# An antibody Fv against a PapB/FocB family regulator

The target was a PapB/FocB family fimbrial expression transcriptional regulator from Escherichia coli.

Target sequence: MLLRNGMGLLSKDRYTSPGSMSIEHFRCLVEISSINSQKTIMAMEDYFVHGKTRKEACERNNVAQSYFSISVKSLLR

Starting Fv, numbered sequentially along each chain: VH: EVKLEESGGGLVQPGGSMKLSCAASGFTFSLLYMDWVRQSPEKGLEWVAEIGPQIYNGAIHYAESVKGRFTVSRDDSKSSVYLQMNSLRAEDTGIYYCSGIAMQYWGQGTLVTVSA VL: QVVLTQSPGIMSASPGEKVTITCSASSSVDDLYWFQQKPGTSPKLWIYSTDDLASGVPARFRGSGSGTSYSLTISRMEAEDAATYYCQQSSISSTTFGGGTKLEIK

Modelled complex:
């Protein structure tokens, strides 16, 4: 778990850009999260692992961008 | 590090065909969406096509200006993306880039000139 | 199809000047990207998600905006900032770029 990158700094961590994670890292974060929505998990994977923009990832998976943003905050807490 | 290198450009007559290749090296190519983008002095940057990971049904989309004439494909075993261009027109002239990871990585481009 | 209109098309700035480049969208986009390109090179991702600087981009750059109105600002122009800047948006099967703003050093 990379708590120092996401929690030890008040500025944003470096895992906020598209395509910024390996699939293994993403799956670990999902496993320790409270996120259960498969659509949201798939949208976040499209963004973090497969390198789509936030808008495209949400459109493709039928997730509201506002809910995506909330879920990303929960994933990276 | 992801590296992208395009090849296959050159001079072609209107109505002709050409196939571009993009070789990638880096992490897990098979999990990435890949794009073709072209650039000309008249139109600037213009998105051409995208192709998604095969494990997510390999979603393919085209710009309206090239639909029906261009075909994008990928070969994950060679970490490569291809653009087959048919029925070429003068307005298809430009530098063709492959790009990935929300266009964070770009190749150096290959020049396509469509001229009589 | 979302049309992005950049303004100005060309501008010059002296070292130390504040520079603002704008990008107007024909409909709301909420997720705007900026690219920098120097002659003879490929575009480089410069600002993603409207206001986040790409890795290695100097802190003098800032992105801002919402809805249909976006800007890239350089707080103090430096010679190395001379380049063409493009805005970009993406939606399903539709990615569009602005026409570019060529920024020159005086």
């Amino acid at each position: 778990m990379l708590l120092r990158n996401g929690m030890g700094l008040l500025s944003k961590d470096r895992y906020t850009s598209p395509g910024s994670m390996s699939i293994e890292h993403f799956r670990c974060l999902v496993e320790i999260s409270s996120i259960n929505s498969q659509k949201t998990i798939m949208a976040m994977e499209d963004y973090f692992v497969h390198g789509k923009t936030r808008k495209e990832a949400c459109e493709r998976n039928n997730v509201a961008q506002s809910y995506f943003s909330i879920s990303v905050k929960s994933l990276l807490r | 590090e992801v590296k992208l290198e395009e090849s296959g450009g050159g001079l072609v007559q209107p109505g002709g065909s050409m196939k571009l290749s993009c070789a990638a090296s880096g992490f897990t190519f098979s999990l990435l969406y890949m794009d073709w983008v072209r650039q000309s002095p008249e139109k600037g940057l213009e998105w051409v096509a995208e192709i998604g990971p095969q494990i997510y049904n390999g979603a393919i989309h085209y710009a309206e200006s090239v639909k029906g004439r261009f075909t994008v494909s990928r070969d994950d075993s060679k970490s490569s993306v291809y653009l087959q261009m048919n029925s070429l027109r003068a307005e298809d002239t430009g530098i063709y880039y492959c790009s990935g990871i929300a266009m964070q990585y770009w190749g150096q481009g290959t020049l396509v000139t469509v001229s009589a | 199809q979302v049309v992005l209109t950049q303004s100005p098309g060309i501008m010059s700035a002296s070292p130390g000047e504040k520079v603002t480049i704008t990008c107007s969208a024909s409909s709301s986009v909420d997720d705007l990207y900026w690219f920098q390109q120097k002659p003879g090179t490929s575009p480089k991702l410069w600002i993603y998600s409207t206001d986040d600087l790409a890795s290695g981009v100097p802190a003098r750059f800032r992105g801002s905006g919402s809805g249909t109105s976006y800007s890239l600002t350089i707080s103090r122009m430096e010679a190395e900032d001379a380049a063409t800047y493009y805005c970009q948006q993406s939606s399903i099967s539709s990615t569009t770029f602005g026409g570019g703003t060529k920024l020159e050093i005086k």

All structures and binding effects were computed, and none was tested experimentally.

## The heavy-chain loop at target H50

As for heavy-chain L to I at position 31, Y to L at 33 and P to V at 53, the binder ended up with weaker predicted binding than its parent, the starting design. In the parent, heavy-chain L31 packed against target I23 and H50, Y33 contacted target H50, K52 and R60, and P53 only grazed H50. The mutant had no reliable pose, perhaps because two close contacts were reshaped at once.

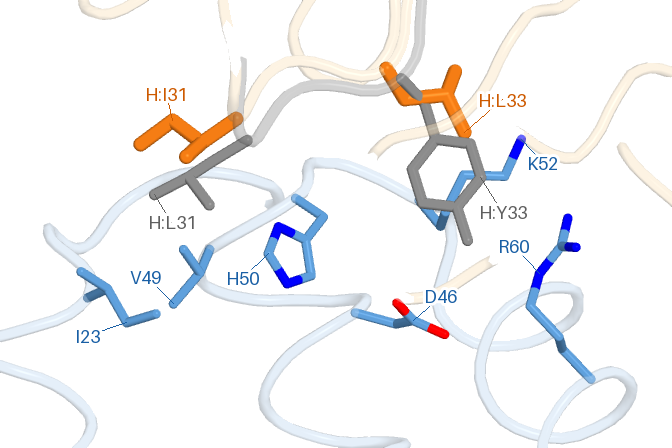
Heavy-chain L to I at 31 and Y to L at 33, overlaid on the parent's pose near target I23, H50 and K52, with old side chains gray, new ones orange and target residues blue. These views use one predicted model apiece and draw its polar contacts as dashes; a bond that most other predictions lack is treated as absent in the text.

With heavy-chain L to N at position 31 and light-chain S to G at 90, predicted recognition was poorer than in the parent. The model could not place this mutant with confidence. Polar asparagine may have suited target I23 less well than leucine, while glycine removed a side chain that had rested on target E56.

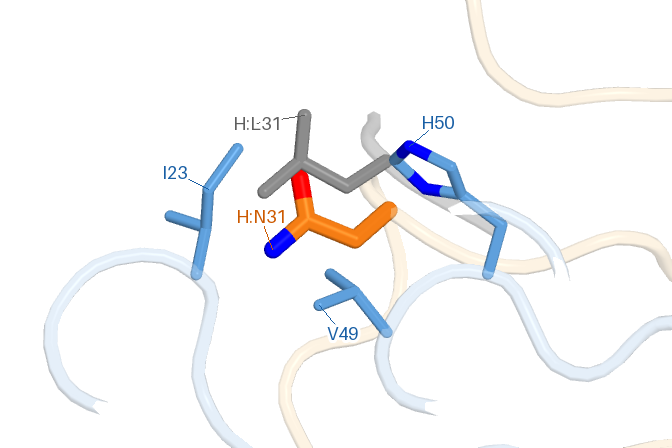
Heavy-chain L to N at 31, beside target I23, V49 and H50.

When heavy-chain L to V at position 31 and light-chain S to K at 49 went in, predicted affinity fell. Valine is hydrophobic but shorter than leucine, so it may not have spanned target I23 and H50. Light-chain S49 had only brushed target Y47, and no dependable pose emerged to show where the lysine went.

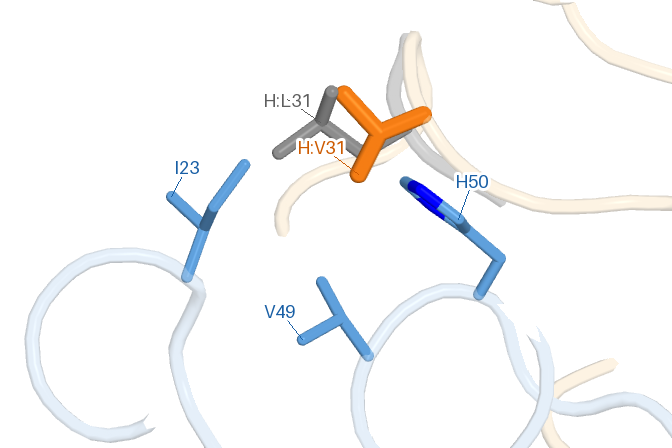
Heavy-chain L to V at 31, overlaid on the parent's pose near target I23, V49 and H50.

For heavy-chain Y to F at position 33 with light-chain D to E at 52, the binder was predicted to bind far better, and this mutant became the parent. Heavy-chain F33 kept the backbone hydrogen bond to target H50 and the packing on H50 and K52. Lacking the hydroxyl, it packed against target R60 instead of hydrogen-bonding to it. Light-chain E52 lay near the like-charged target D13, hardly an obvious benefit. Elsewhere, light-chain D31 gained packing and a salt bridge with target R54, and the V29 backbone bonded to target Q65. These additions may explain the gain, but neither replacement could be credited alone.

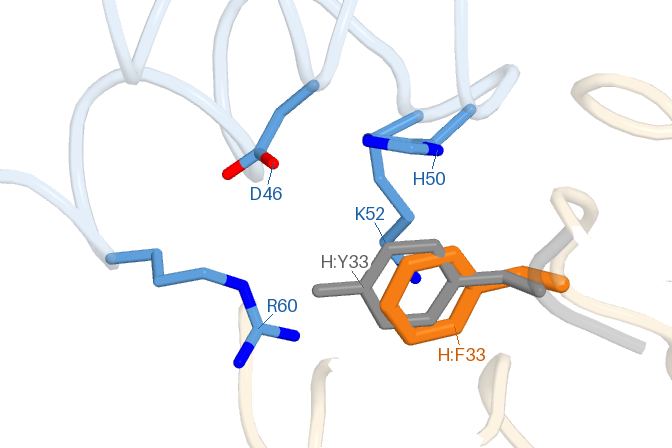
Heavy-chain Y to F at 33, among target D46, H50, K52 and R60.

In the mutant with heavy-chain L to Y at position 31 and I to K at 55, modeled recognition was far poorer than in the parent. No convincing complex formed. Tyrosine may have been too large for leucine's place against target I23 and H50, and lysine added a charge where isoleucine had skimmed H50.

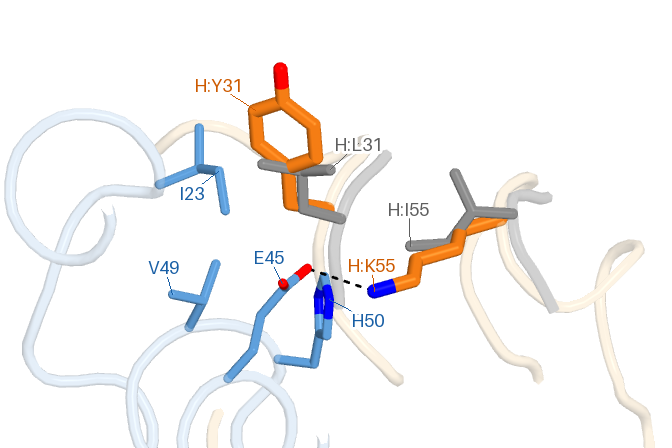
Heavy-chain L to Y at 31 and I to K at 55, near target I23, E45 and H50.

## The light-chain contacts and the heavy-chain loops beside them

Introducing light-chain S to Y at position 28 and S to N at 91 sharply lowered predicted affinity. Both serines had lain just within reach of target K55, with S91 also near target E56 and E59. Larger side chains might have crowded this edge, but the pose was uncertain and such faint original contacts explained little.

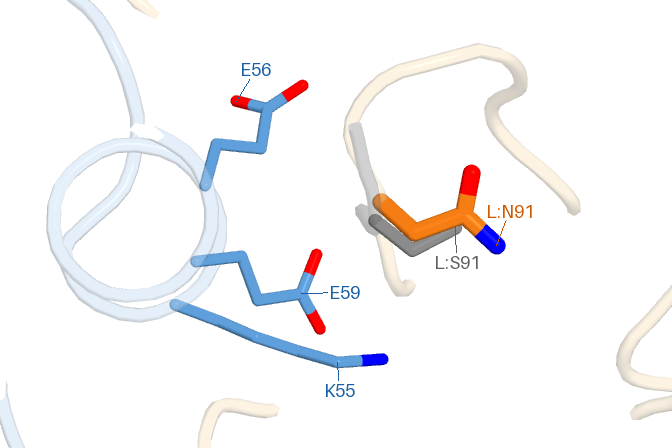
Light-chain S to N at 91, near target K55, E56 and E59.

As for heavy-chain I to Y at position 101 and light-chain Y to D at 48, the expected binding was much weaker. Heavy-chain I101 had packed on target G19, while light-chain Y48, a framework residue, had hydrogen-bonded to target T16 and covered S17 and P18. The mutant's placement was unreliable. Aspartate offers no ring to stack against proline, which was one plausible cost.

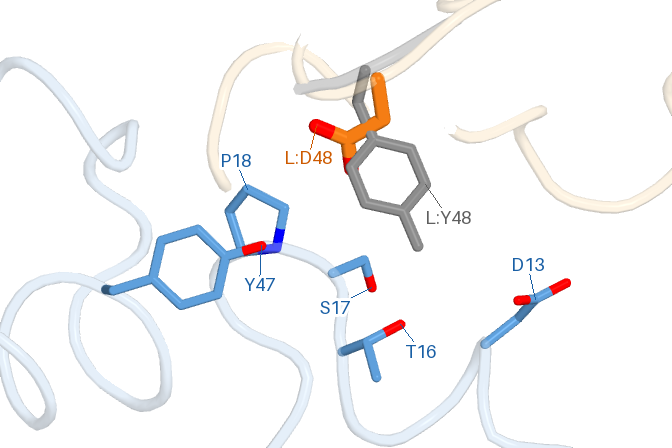
Light-chain Y to D at 48, overlaid on the parent's pose near target T16, S17 and P18.

With heavy-chain L to W at position 32, F to W at 33 and light-chain L to S at 53, computed recognition fell far below the parent's. The model found no trustworthy arrangement. Both heavy-chain residues had packed on target H50, so adjacent tryptophans may have overfilled that space. Light-chain L53 had been only marginally in contact with target D13.

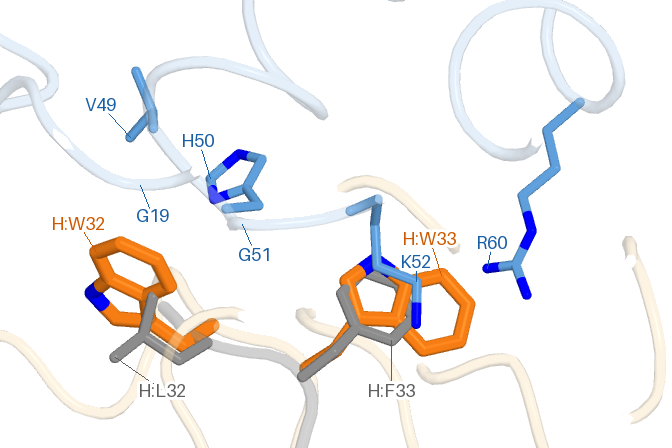
Heavy-chain L to W at 32 and F to W at 33, near target V49, H50, K52 and R60.

When heavy-chain L to M at position 31 joined light-chain Y to H at 33 and L to M at 53, predicted affinity dropped steeply. Heavy-chain M31 preserved leucine's contacts, light-chain H33 still packed on target T53, and light-chain M53 made no steady contact. However, light-chain V29 lost its hydrogen bond to target Q65, and D31 lost its bond to the target R54 backbone. Keeping the local contacts apparently did not protect those farther away.

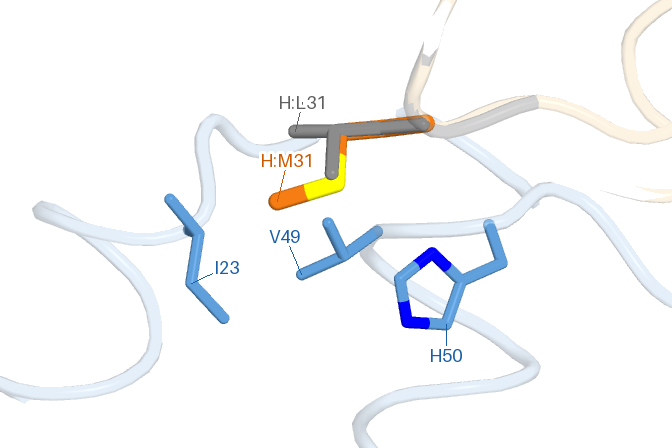
Heavy-chain L to M at 31, beside target I23, V49 and H50.

## Around target P18, G19 and H50

For heavy-chain L to R at position 32 with Y to H at 56, predicted binding improved, and this mutant became the parent. Heavy-chain R32 kept leucine's packing on target H50 and added hydrogen bonds to the backbones of target G19 and V49. Arginine's long chain and multiple donors suit it to bridging backbone carbonyls, a plausible source of the gain. Heavy-chain H56 retained tyrosine's hydrogen bond to target D46 and its packing on H50, but no longer packed on D46. Light-chain I92 gained packing on target E59, while S90 lost it on target E56.

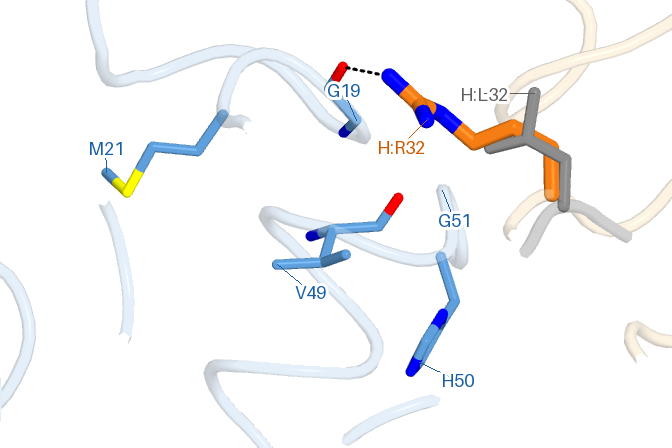
Heavy-chain L to R at 32, near target G19, V49 and H50.

In the mutant with heavy-chain G to A at position 52 and Q to K at 54, predicted recognition was poorer than in the parent. Neither position contacted the target steadily, before or after, so the effect was probably indirect. Heavy-chain H56 came off target H50 and light-chain V29 lost its bond to target Q65, although heavy-chain E50 gained a salt bridge to target R60 and light-chain S90 returned to target E56.

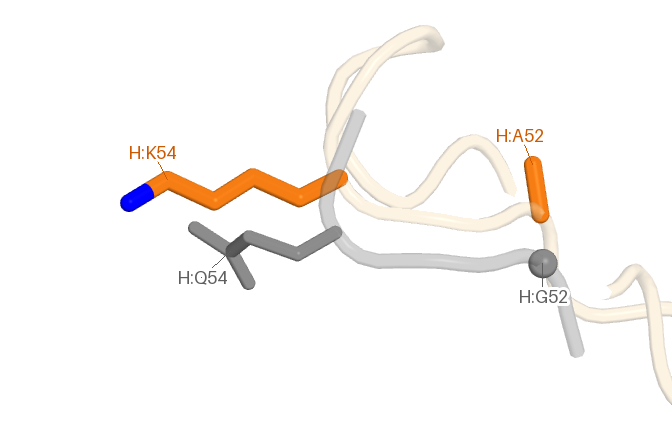
Heavy-chain G to A at 52 and Q to K at 54, with no target residue close enough to draw.

Putting in light-chain Y to N at position 33 and Y to I at 48 greatly reduced modeled affinity. The parent's two rings had packed on target T53 and on target T16 through P18, respectively. The mutant lacked a credible pose, possibly because neither smaller side chain offered so broad a surface.

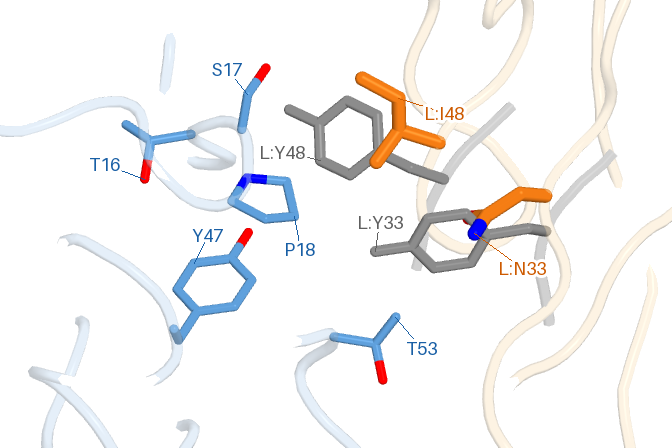
Light-chain Y to N at 33 and Y to I at 48, near target T16, S17, P18 and T53.

As for heavy-chain G to Y at position 58, I to T at 101 and Q to K at 104, the binder ended up with stronger predicted binding and became the parent. Heavy-chain K104 kept glutamine's hydrogen bond to the target P18 backbone and added one to target S17, perhaps through its longer reach. Heavy-chain T101 packed on target G19 as isoleucine had, and Y58 made no lasting contact. Heavy-chain R32 gained packing on G19 and A102 on target K52, while H56 lost it on target H50. The replacements' separate contributions remained unknown.

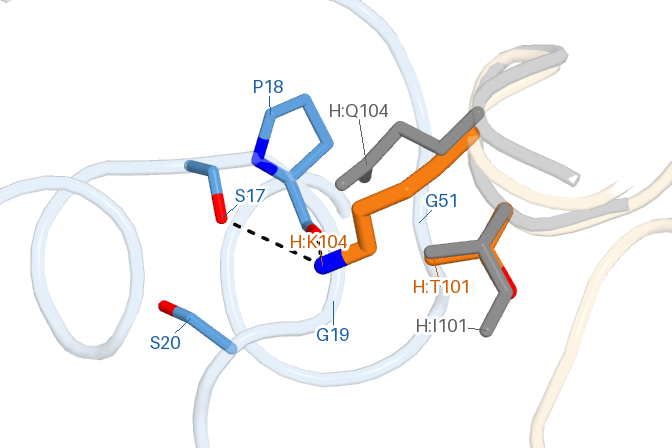
Heavy-chain I to T at 101 and Q to K at 104, near target S17, P18 and G19.

## The CDR3 loops and their neighbors

With heavy-chain R to K at position 32, T to Q at 101 and light-chain S to Y at 90, predicted recognition was much poorer than in the parent. Heavy-chain K32 held target V49 and H50 but lost G19, suggesting that charge alone could not substitute for arginine. Heavy-chain Q101 bonded to the target P18 and G19 backbones, while K104 lost both its hydrogen bonds, possibly displaced by it. New packing, including light-chain Y90 on target T53 and E56, apparently did not compensate.

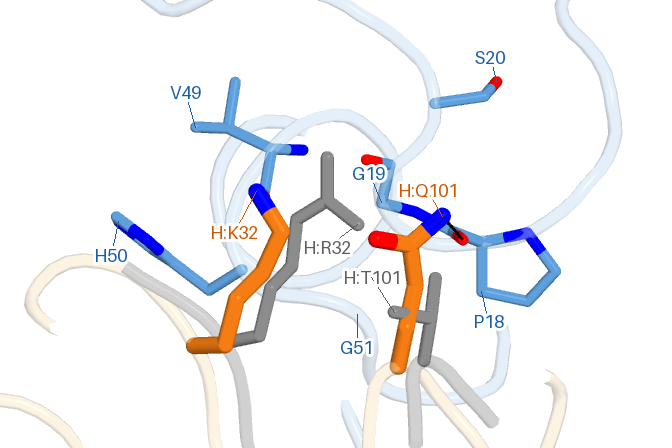
Heavy-chain R to K at 32 and T to Q at 101, near target P18, G19, V49 and H50.

When heavy-chain G to A at position 52 and I to V at 55 went in, predicted affinity roughly held, and the parent was kept. Heavy-chain V55 packed on target H50 as isoleucine had, and A52 stayed clear of the target. Heavy-chain P53 gained packing on H50, and H56 on target D46, without evident benefit. Alanine's tolerance here hinted that the lysine at 54 caused the earlier decline, though the backgrounds differed.

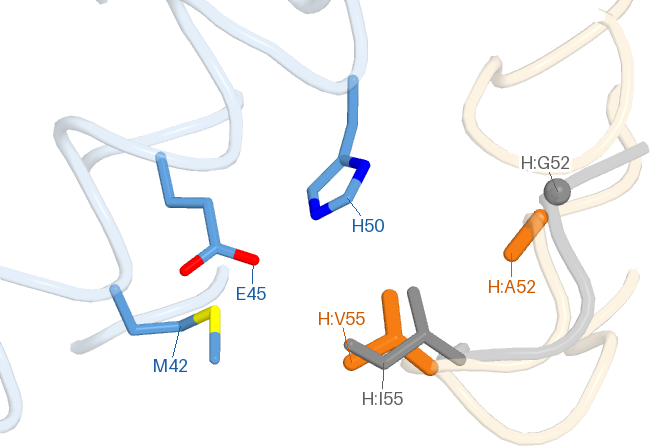
Heavy-chain G to A at 52 and I to V at 55, near target M42, E45 and H50.

For heavy-chain K to N at position 104 with light-chain S to G at 55 and S to Y at 91, expected binding was far weaker. The shorter heavy-chain N104 scarcely reached target S17 and lost both of lysine's hydrogen bonds. Light-chain Y91 traded serine's hydrogen bond to target K55 for packing on K55 and E59, and light-chain position 55 remained out of contact. Light-chain V29 switched its bond from target Q65 to K55. The lost polar contacts probably outweighed the added packing.

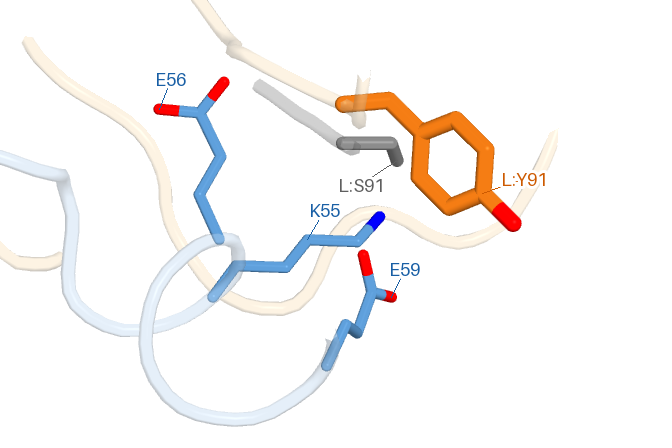
Light-chain S to Y at 91, near target K55, E56 and E59.

In the mutant with heavy-chain T to E at position 101 and light-chain Y to Q at 33, modeled recognition was far below the parent's. Heavy-chain E101 still packed on target G19, but may have put an unwelcome negative charge near backbone carbonyls. Light-chain Q33 nearly lost touch with target T53. Light-chain Y48 gained a bond to the target S17 backbone, while heavy-chain L31 lost packing on target H50, and R32 on G19.

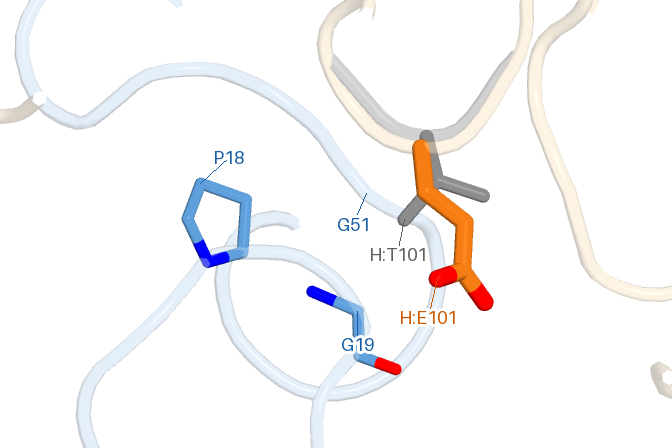
Heavy-chain T to E at 101, near target P18, G19 and G51.

## What the target wants from a binder

The best design carried heavy-chain R32, F33, H56, Y58, T101 and K104, plus light-chain E52. Its interface was modeled with confidence, and it was predicted to bind far better than the starting Fv.

Its sequence was: VH: EVKLEESGGGLVQPGGSMKLSCAASGFTFSLRFMDWVRQSPEKGLEWVAEIGPQIHNYAIHYAESVKGRFTVSRDDSKSSVYLQMNSLRAEDTGIYYCSGTAMKYWGQGTLVTVSA VL: QVVLTQSPGIMSASPGEKVTITCSASSSVDDLYWFQQKPGTSPKLWIYSTDELASGVPARFRGSGSGTSYSLTISRMEAEDAATYYCQQSSISSTTFGGGTKLEIK

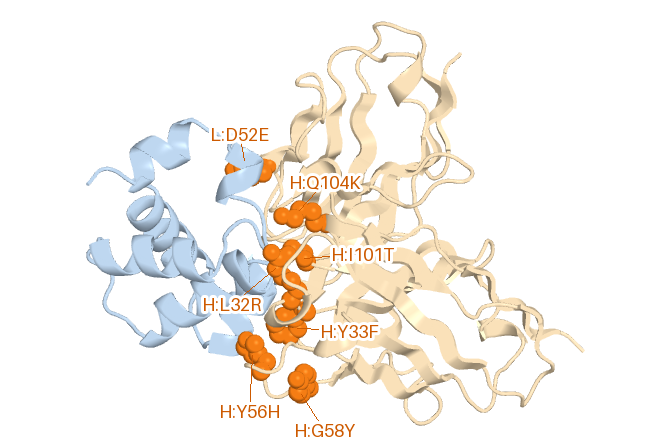
The whole final complex, with the target pale blue, the binder pale orange and side chains differing from the start as orange spheres.

Replacements always came in groups, so preferences at single positions remained inferences. Around target H50, the predictions favored heavy-chain leucine at 31, arginine at 32 bridging the target G19 and V49 backbones, and phenylalanine at 33. Heavy-chain 55 accepted isoleucine or valine, and histidine at 56 bonded to target D46. Backbone hydrogen bonds from heavy-chain L31 and F33 to target H50, and from A102 to target G51, anchored this center, alongside the heavy-chain E50 salt bridge to target K52.

Along target T16 through G19, they favored light-chain tyrosine at 48, a compact heavy-chain residue such as threonine at 101, and a long donor such as lysine at 104. Along target T53 through Q65, they favored light-chain tyrosine at 33, aspartate at 31 paired with target R54, small serines at 90 and 91, and isoleucine at 92 against target E59 and R60.

The predictions argued against replacing heavy-chain L31 or either of those light-chain tyrosines, putting tryptophans beside target H50, enlarging heavy-chain 101 or light-chain 90 and 91, and trading established hydrogen bonds for extra packing.